Designing a minibinder against a DNA primase/polymerase domain

The target was a DNA primase/polymerase bifunctional N-terminal domain-containing protein from Actinomycetes.

Target sequence: MPNWVCADGKRPIQVDGSPASSTMPSTWSSFAEVLASNAGDGYGFMLGHGSGIGCHDLDNAFNDAGRLEPWAVDVLAAIESPIFAEVSQSGRGLHVFVHAVEVRGFRRSMPNGGGHEFYSRGRFIRTTGNVWSWF

Starting binder sequence: MKEVLAAIFKIPMHTIGFINKVKKNPKNLKKVKEIIKEFKKALASLLKELEKEVKEEEKRRKRQ

This is the structural model for those sequences.
């Protein structure tokens, strides 16, 4: 699965530190290669190129009290094939990785400054591995 | 083999989580020991799922 990159903040970078592109698989690497690199301050995943993995990006899913917004609860309840869920780097959002075929993504505005996006190709996700679980 | 794909993805994700937790607590030995224990548990569970899926696939092929 050669869909991994290093990350510098929210910027995808190659294992040598040069910029990576979500539309250029030649800039991506295996997980072992990114682990061996000292570039950046973290890691990311590139959706597409036969990975079979999509991502729901729930931006501002948590309110100031740290509770899920009602719209986020509804979105999470509708997800059918979850693989892994994590809290985003900001601590305010969620990434929910799913089994998916490659399709055109979408972006929806949600209440209280929220956003719901879905991608299964051509998109960089800065990963945290900060596991999020229902209740 | 969706379960195998899921495990192949989840192992890196748990590894990233482990690395980030250690980076956040680099001098707290008690916390680092807890993080290592949690990571080992997560990997053992994922490896057990993979072994189960391989065993079930072997059974299916013997019935063909």

Every structure and binding effect described here was predicted by computation, not measured.

1. With Met13→Leu + Ile16→Leu, the binder was predicted to hold the target more loosely. Binder Leu13 kept methionine's contacts with target Trp4, Phe84, Phe97 and Thr127, but Leu16 lost target Trp4 and Thr128. Leucine branches farther from the backbone than isoleucine and may have fitted position 16 less well. The starting design remained the parent, the base for further edits.

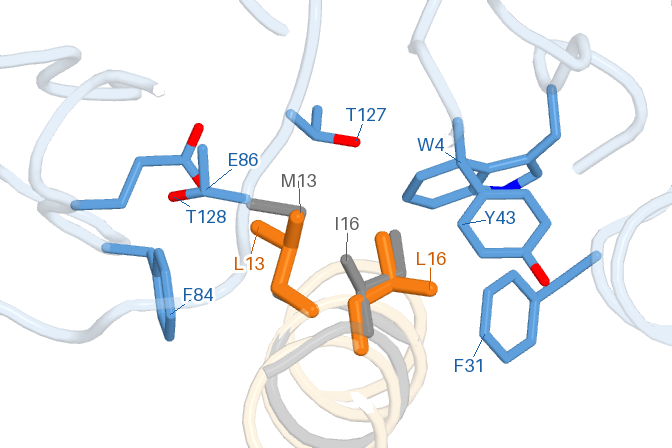
Met13→Leu + Ile16→Leu, with old side chains gray, new ones orange, and target residues including Trp4, Phe31 and Phe84 blue. Dashes in these pictures mark polar contacts in a single prediction; only those that persist from model to model count as bonds in the text.

2. For predicted binding, Ile16→Val + Gly17→Pro was highly detrimental. No reliable bound arrangement emerged, so contacts could not explain the loss. Proline lacks a backbone amide hydrogen and may have distorted the binder's first helix where Gly17 had grazed target Thr128 and Gly129.

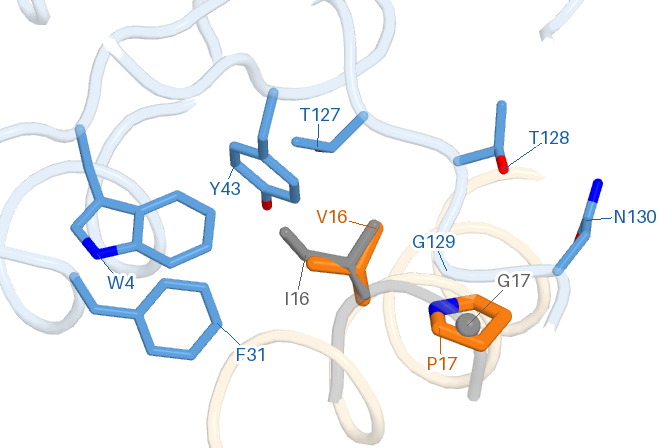
Ile16→Val + Gly17→Pro with target Tyr43, Thr128 and Gly129.

3. Computed binding stayed about level with Phe9→Met + Met13→Phe, and the parent was kept. Binder Met9 held target Met1, Phe45 and Ile53 but lost Trp4, Phe84 and Phe97. Binder Phe13 still touched those aromatic residues, as methionine had, so a ring added at one position may have offset a ring removed at the other.

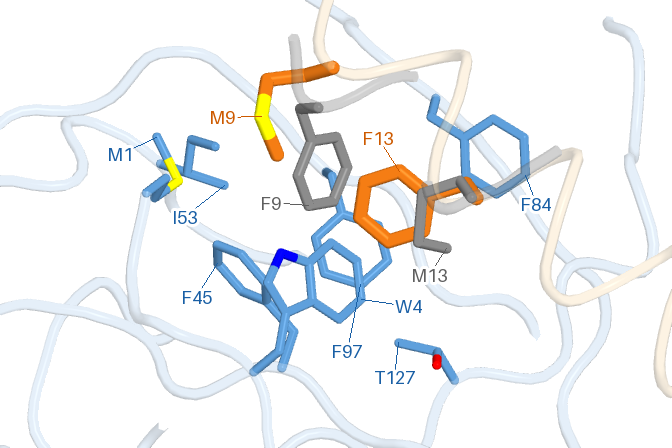
Phe9→Met + Met13→Phe among target Trp4, Phe45, Phe84 and Phe97.

4. Against the parent, Leu5→His + Ile8→Lys was predicted to make a much poorer binder. It could not be placed on the target with confidence. Both original side chains had lain near target Met1, so polar replacements plausibly eroded the hydrophobic edge of the binding helix.

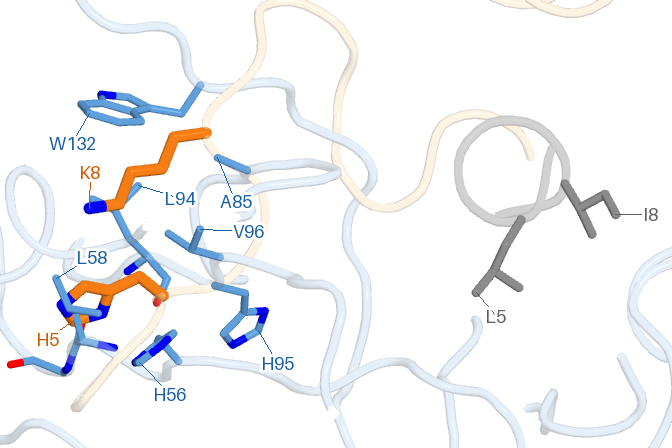
Leu5→His + Ile8→Lys laid onto the parent's pose, with target His56, Leu94 and His95.

5. The prediction was that Lys2→Gln + Leu5→Ile + Pro12→Met + Gly17→Val weakened binding. Binder Met12 gained target Met1, and Val17 settled against target Phe84 and Gly129. However, binder Phe9 and Lys10 lost target Phe84, and Ile16 lost target Thr128. The added bulk may have nudged the helix out of place.

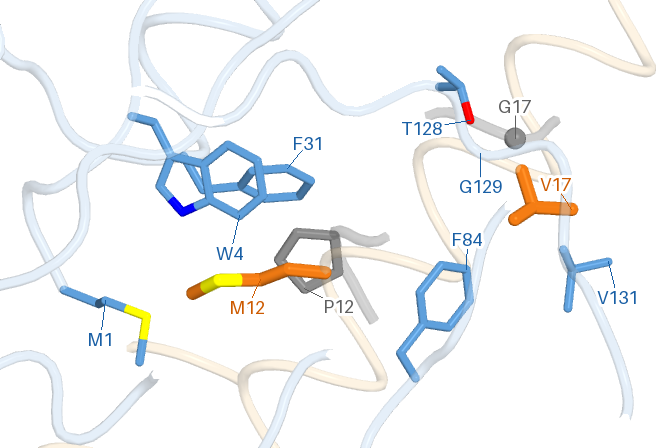
Pro12→Met + Gly17→Val with target Met1, Trp4, Phe84 and Gly129.

6. When Ile16→Val + Lys23→Gln was modeled, the complex was essentially unaffected, and the parent stayed. Binder Val16 lost target Trp4 but kept Phe31, Tyr43 and Thr128, while position 23 gave up a glancing contact with target Asp41. Valine, beta-branched like isoleucine, seemed tolerable, which pointed to proline as the likelier problem in variant 2.

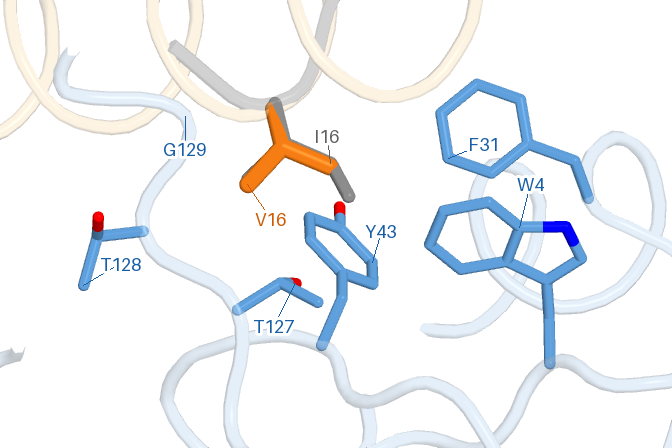
Ile16→Val beside target Trp4, Phe31, Tyr43 and Thr128.

7. Once Leu5→Ile + Met13→Glu + Ile16→Leu + Gly17→Arg was introduced, the binder was expected to bind far more loosely. The modeled complex was too uncertain to read contacts from. Binder Met13 had sat among target Trp4, Phe84 and Phe97, where burying a carboxylate would probably be costly, though the other edits could have contributed.

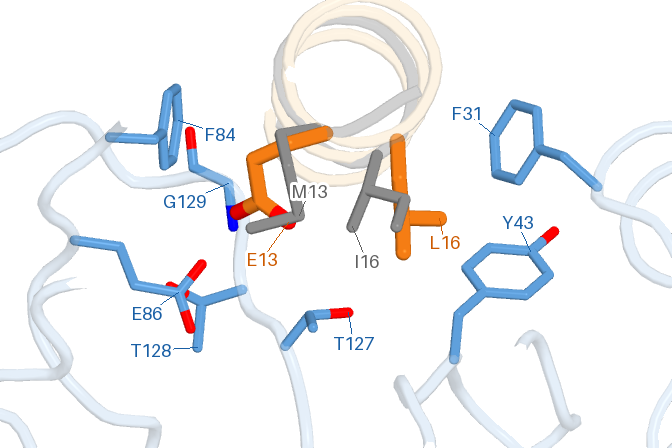
Met13→Glu + Ile16→Leu laid onto the parent's pose, with target Phe31, Phe84 and Glu86.

8. As far as computed binding went, Lys2→Ala + Ala6→Pro + Phe9→Arg + Met13→Gly was severely detrimental. No dependable binding position was found. Likely causes included removing the binder's Phe9 and Met13 from the target's aromatic patch and putting proline and glycine into a helix.

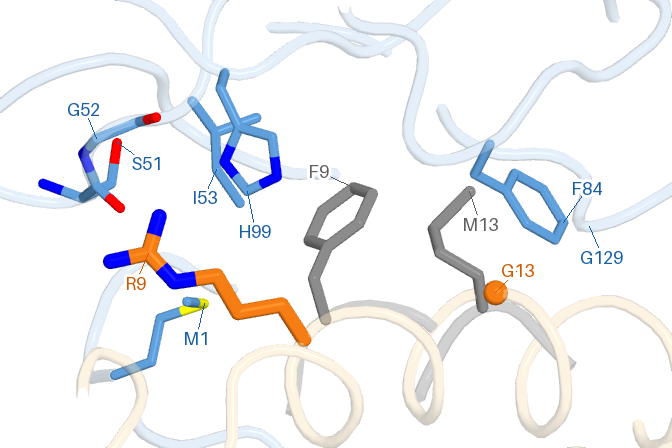
Phe9→Arg + Met13→Gly laid onto the parent's pose, with target Met1, Ile53 and Phe84.

9. Predicted binding went up with Lys31→Glu + Arg61→Gln, and this variant became the parent. Both positions lay in the binder's second helix, without lasting target contact before or after. Elsewhere, binder Glu3 gained a hydrogen bond to target His99, and Phe9 lost target Phe84. The contacts offered no direct explanation, although reduced positive charge might have helped.

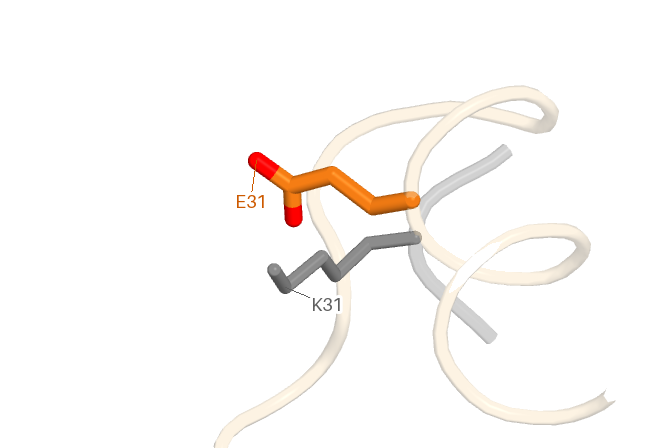
Lys31→Glu, with no target residue near enough to draw.

10. Compared with the new parent, Ala6→Thr + Ile16→Leu gave a much poorer predicted binder. Binder Thr6 formed a hydrogen bond to target His99, while Glu3 lost its own. Binder Leu16 lost target Thr127 and Thr128, although Ile19 gained target Leu35. As in variant 1, leucine appeared less able to reach the target's Thr128 loop.

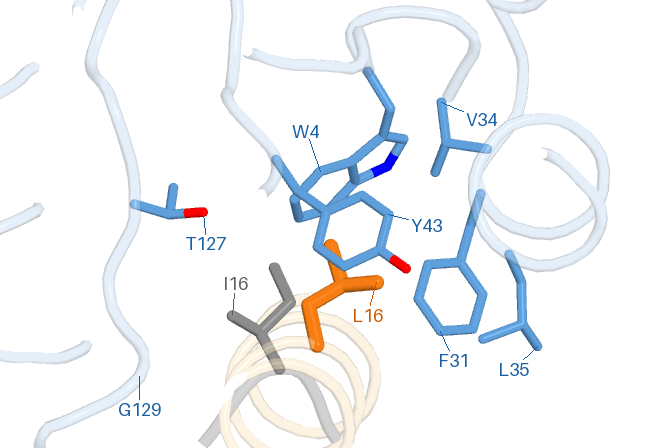
Ile16→Leu with target Trp4, Phe31, Tyr43 and Thr127.

11. The calculation suggested that Ile19→Phe + Asn20→Val weakened binding. Binder position 19 exchanged target Tyr43 for Leu35, and Val20 could not make asparagine's hydrogen bond to the backbone of target Thr128. Losing that polar anchor was a plausible cause, but neither edit was tested alone.

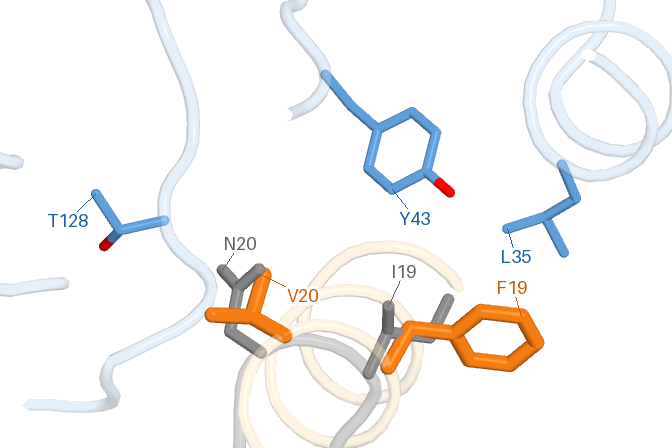
Ile19→Phe + Asn20→Val with target Leu35, Tyr43 and Thr128.

12. When Ala6→Val + Gly17→Arg + Ile19→Leu + Lys23→Ser was modeled, the complex was greatly destabilized. Binder Val6 gained target His99, and Arg17 lay against target Gly129 and Val131. Meanwhile, binder Leu19 only brushed target Tyr43, Lys10 lost target Phe84, and the Glu3 hydrogen bond disappeared. Larger residues at positions 6 and 17 may have hindered close seating of the helix.

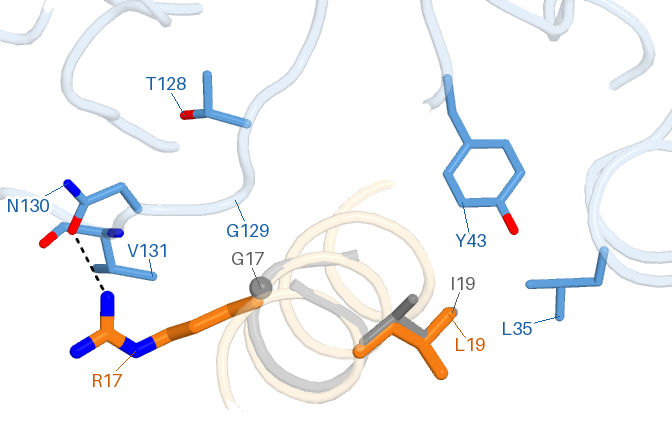
Gly17→Arg + Ile19→Leu with target Leu35, Tyr43, Gly129 and Val131.

13. With Glu3→Leu + Ala6→Arg in place, the binder was predicted to bind more loosely. Binder Leu3 lost the hydrogen bond to target His99 and found no stable partner, while Arg6 touched target His99 instead of Ile83. New contacts from binder Leu5 and Ile8 apparently did not compensate, and Phe9 also lost target Met1.

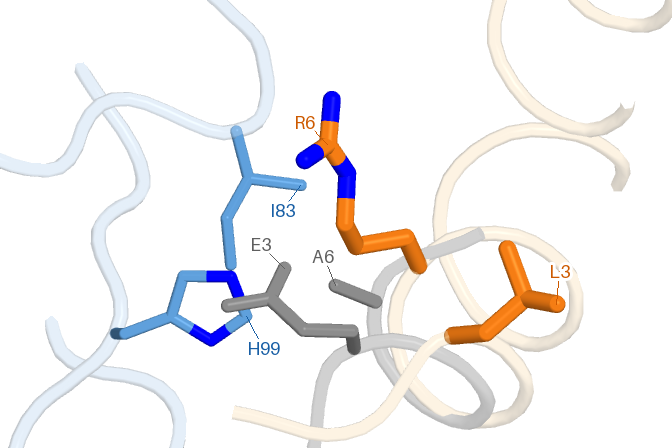
Glu3→Leu + Ala6→Arg beside target Ile83 and His99.

14. For modeled binding, Leu5→Met + Ala6→Gly + Pro12→Glu + Pro26→Lys was beneficial, and this variant became the parent. Binder Glu12 kept proline's packing against target Trp4 and Phe31, reached target Met1, and hydrogen-bonded to Trp4 and the Met1 backbone. Binder Met5 also rested on Met1, Gly6 only skimmed target Ile83 and His99, and Lys26 stayed off the interface. The new bonds may have outweighed contacts lost by binder Glu3, Lys10 and Ile16, and removing Pro12 may have steadied the helix, but no edit was isolated.

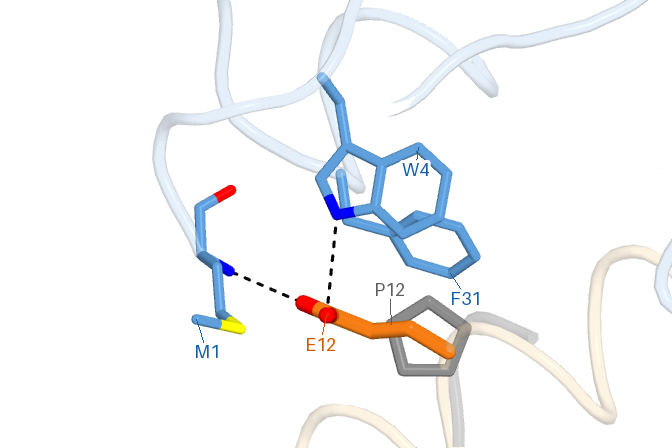
Pro12→Glu with target Met1, Trp4 and Phe31.

15. Predicted binding went down with Lys10→Val + Glu12→Phe + Thr15→Tyr + Ile16→Met. Binder Val10 gained target Phe84, Tyr15 gained target Leu35, and Met16 traded target Phe31 for Thr127 and Thr128. Binder Phe12 still touched target Trp4 and Phe31 but lost Met1 and the hydrogen bonds. Extra hydrophobic contact seemed a poor substitute for those polar interactions.

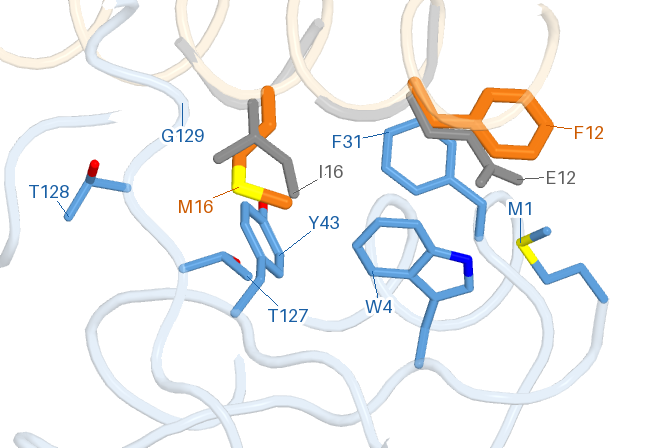
Glu12→Phe + Ile16→Met with target Met1, Trp4, Phe31 and Tyr43.

16. Relative to the parent, Lys2→Leu + Gly6→Met + His14→Ser + Ile16→Met was predicted to leave a far poorer binder. Binder Met6 reached target Ile53 and Ile83, and Met16 spread along target Thr127 to Gly129. However, binder Ser14 scarcely met target Phe84, where histidine had packed, and Phe9 exchanged target Trp4 for Ile83. Disturbed aromatic packing may have cost more than the methionines added.

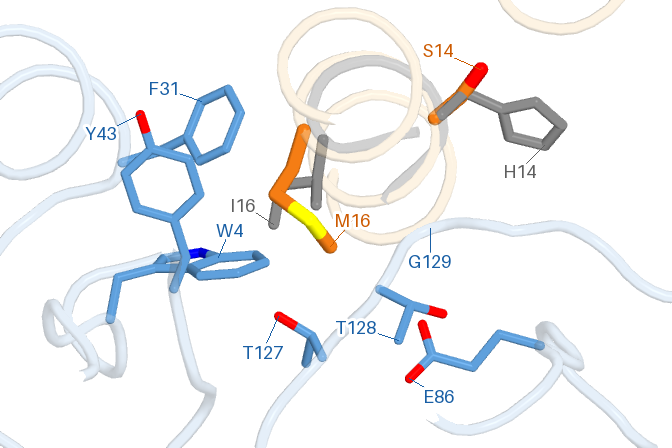
His14→Ser + Ile16→Met with target Trp4, Tyr43, Glu86 and Thr128.

The best design was variant 14, predicted to bind far better than the start through a confidently modeled interface. It carried Leu5→Met + Ala6→Gly + Pro12→Glu + Pro26→Lys + Lys31→Glu + Arg61→Gln.

Final binder sequence: MKEVMGAIFKIEMHTIGFINKVKKNKKNLKEVKEIIKEFKKALASLLKELEKEVKEEEKRQKRQ

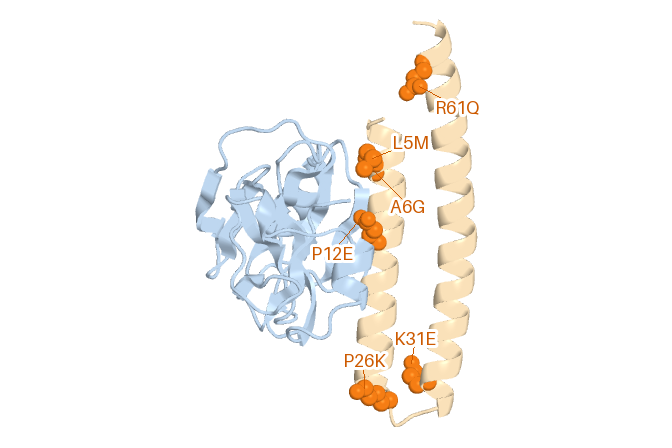
The final complex, with the target pale blue, the binder pale orange, and side chains that differ from the start as orange spheres.

The predictions favored a binder helix that laid hydrophobic side chains across the target's aromatic surface. Binder Phe9 and Met13 covered target Trp4, Phe45, Ile53, Phe84 and Phe97, and swapping the pair was tolerated. Position 16 suited a beta-branched residue, isoleucine or valine, against target Phe31 and Tyr43. Around this core, the favored binder had hydrogen-bonding side chains: Glu12 for target Met1 and Trp4, and Asn20 for the target's Thr128 backbone. Binder His14, Thr15 and Ile19 added packing against target Phe84, Phe31 and Leu35, respectively.

The predictions also favored small residues at binder positions 6 and 17, and a less positive second helix. They disfavored variants with charges at 9 or 13, new prolines in the binding helix, leucine or methionine at 16, or larger hydrophobic residues at 12 and valine at 20. Because edits always came in groups, these preferences remained inferences, but added contacts repeatedly failed to improve predicted binding when existing packing or hydrogen bonds were sacrificed.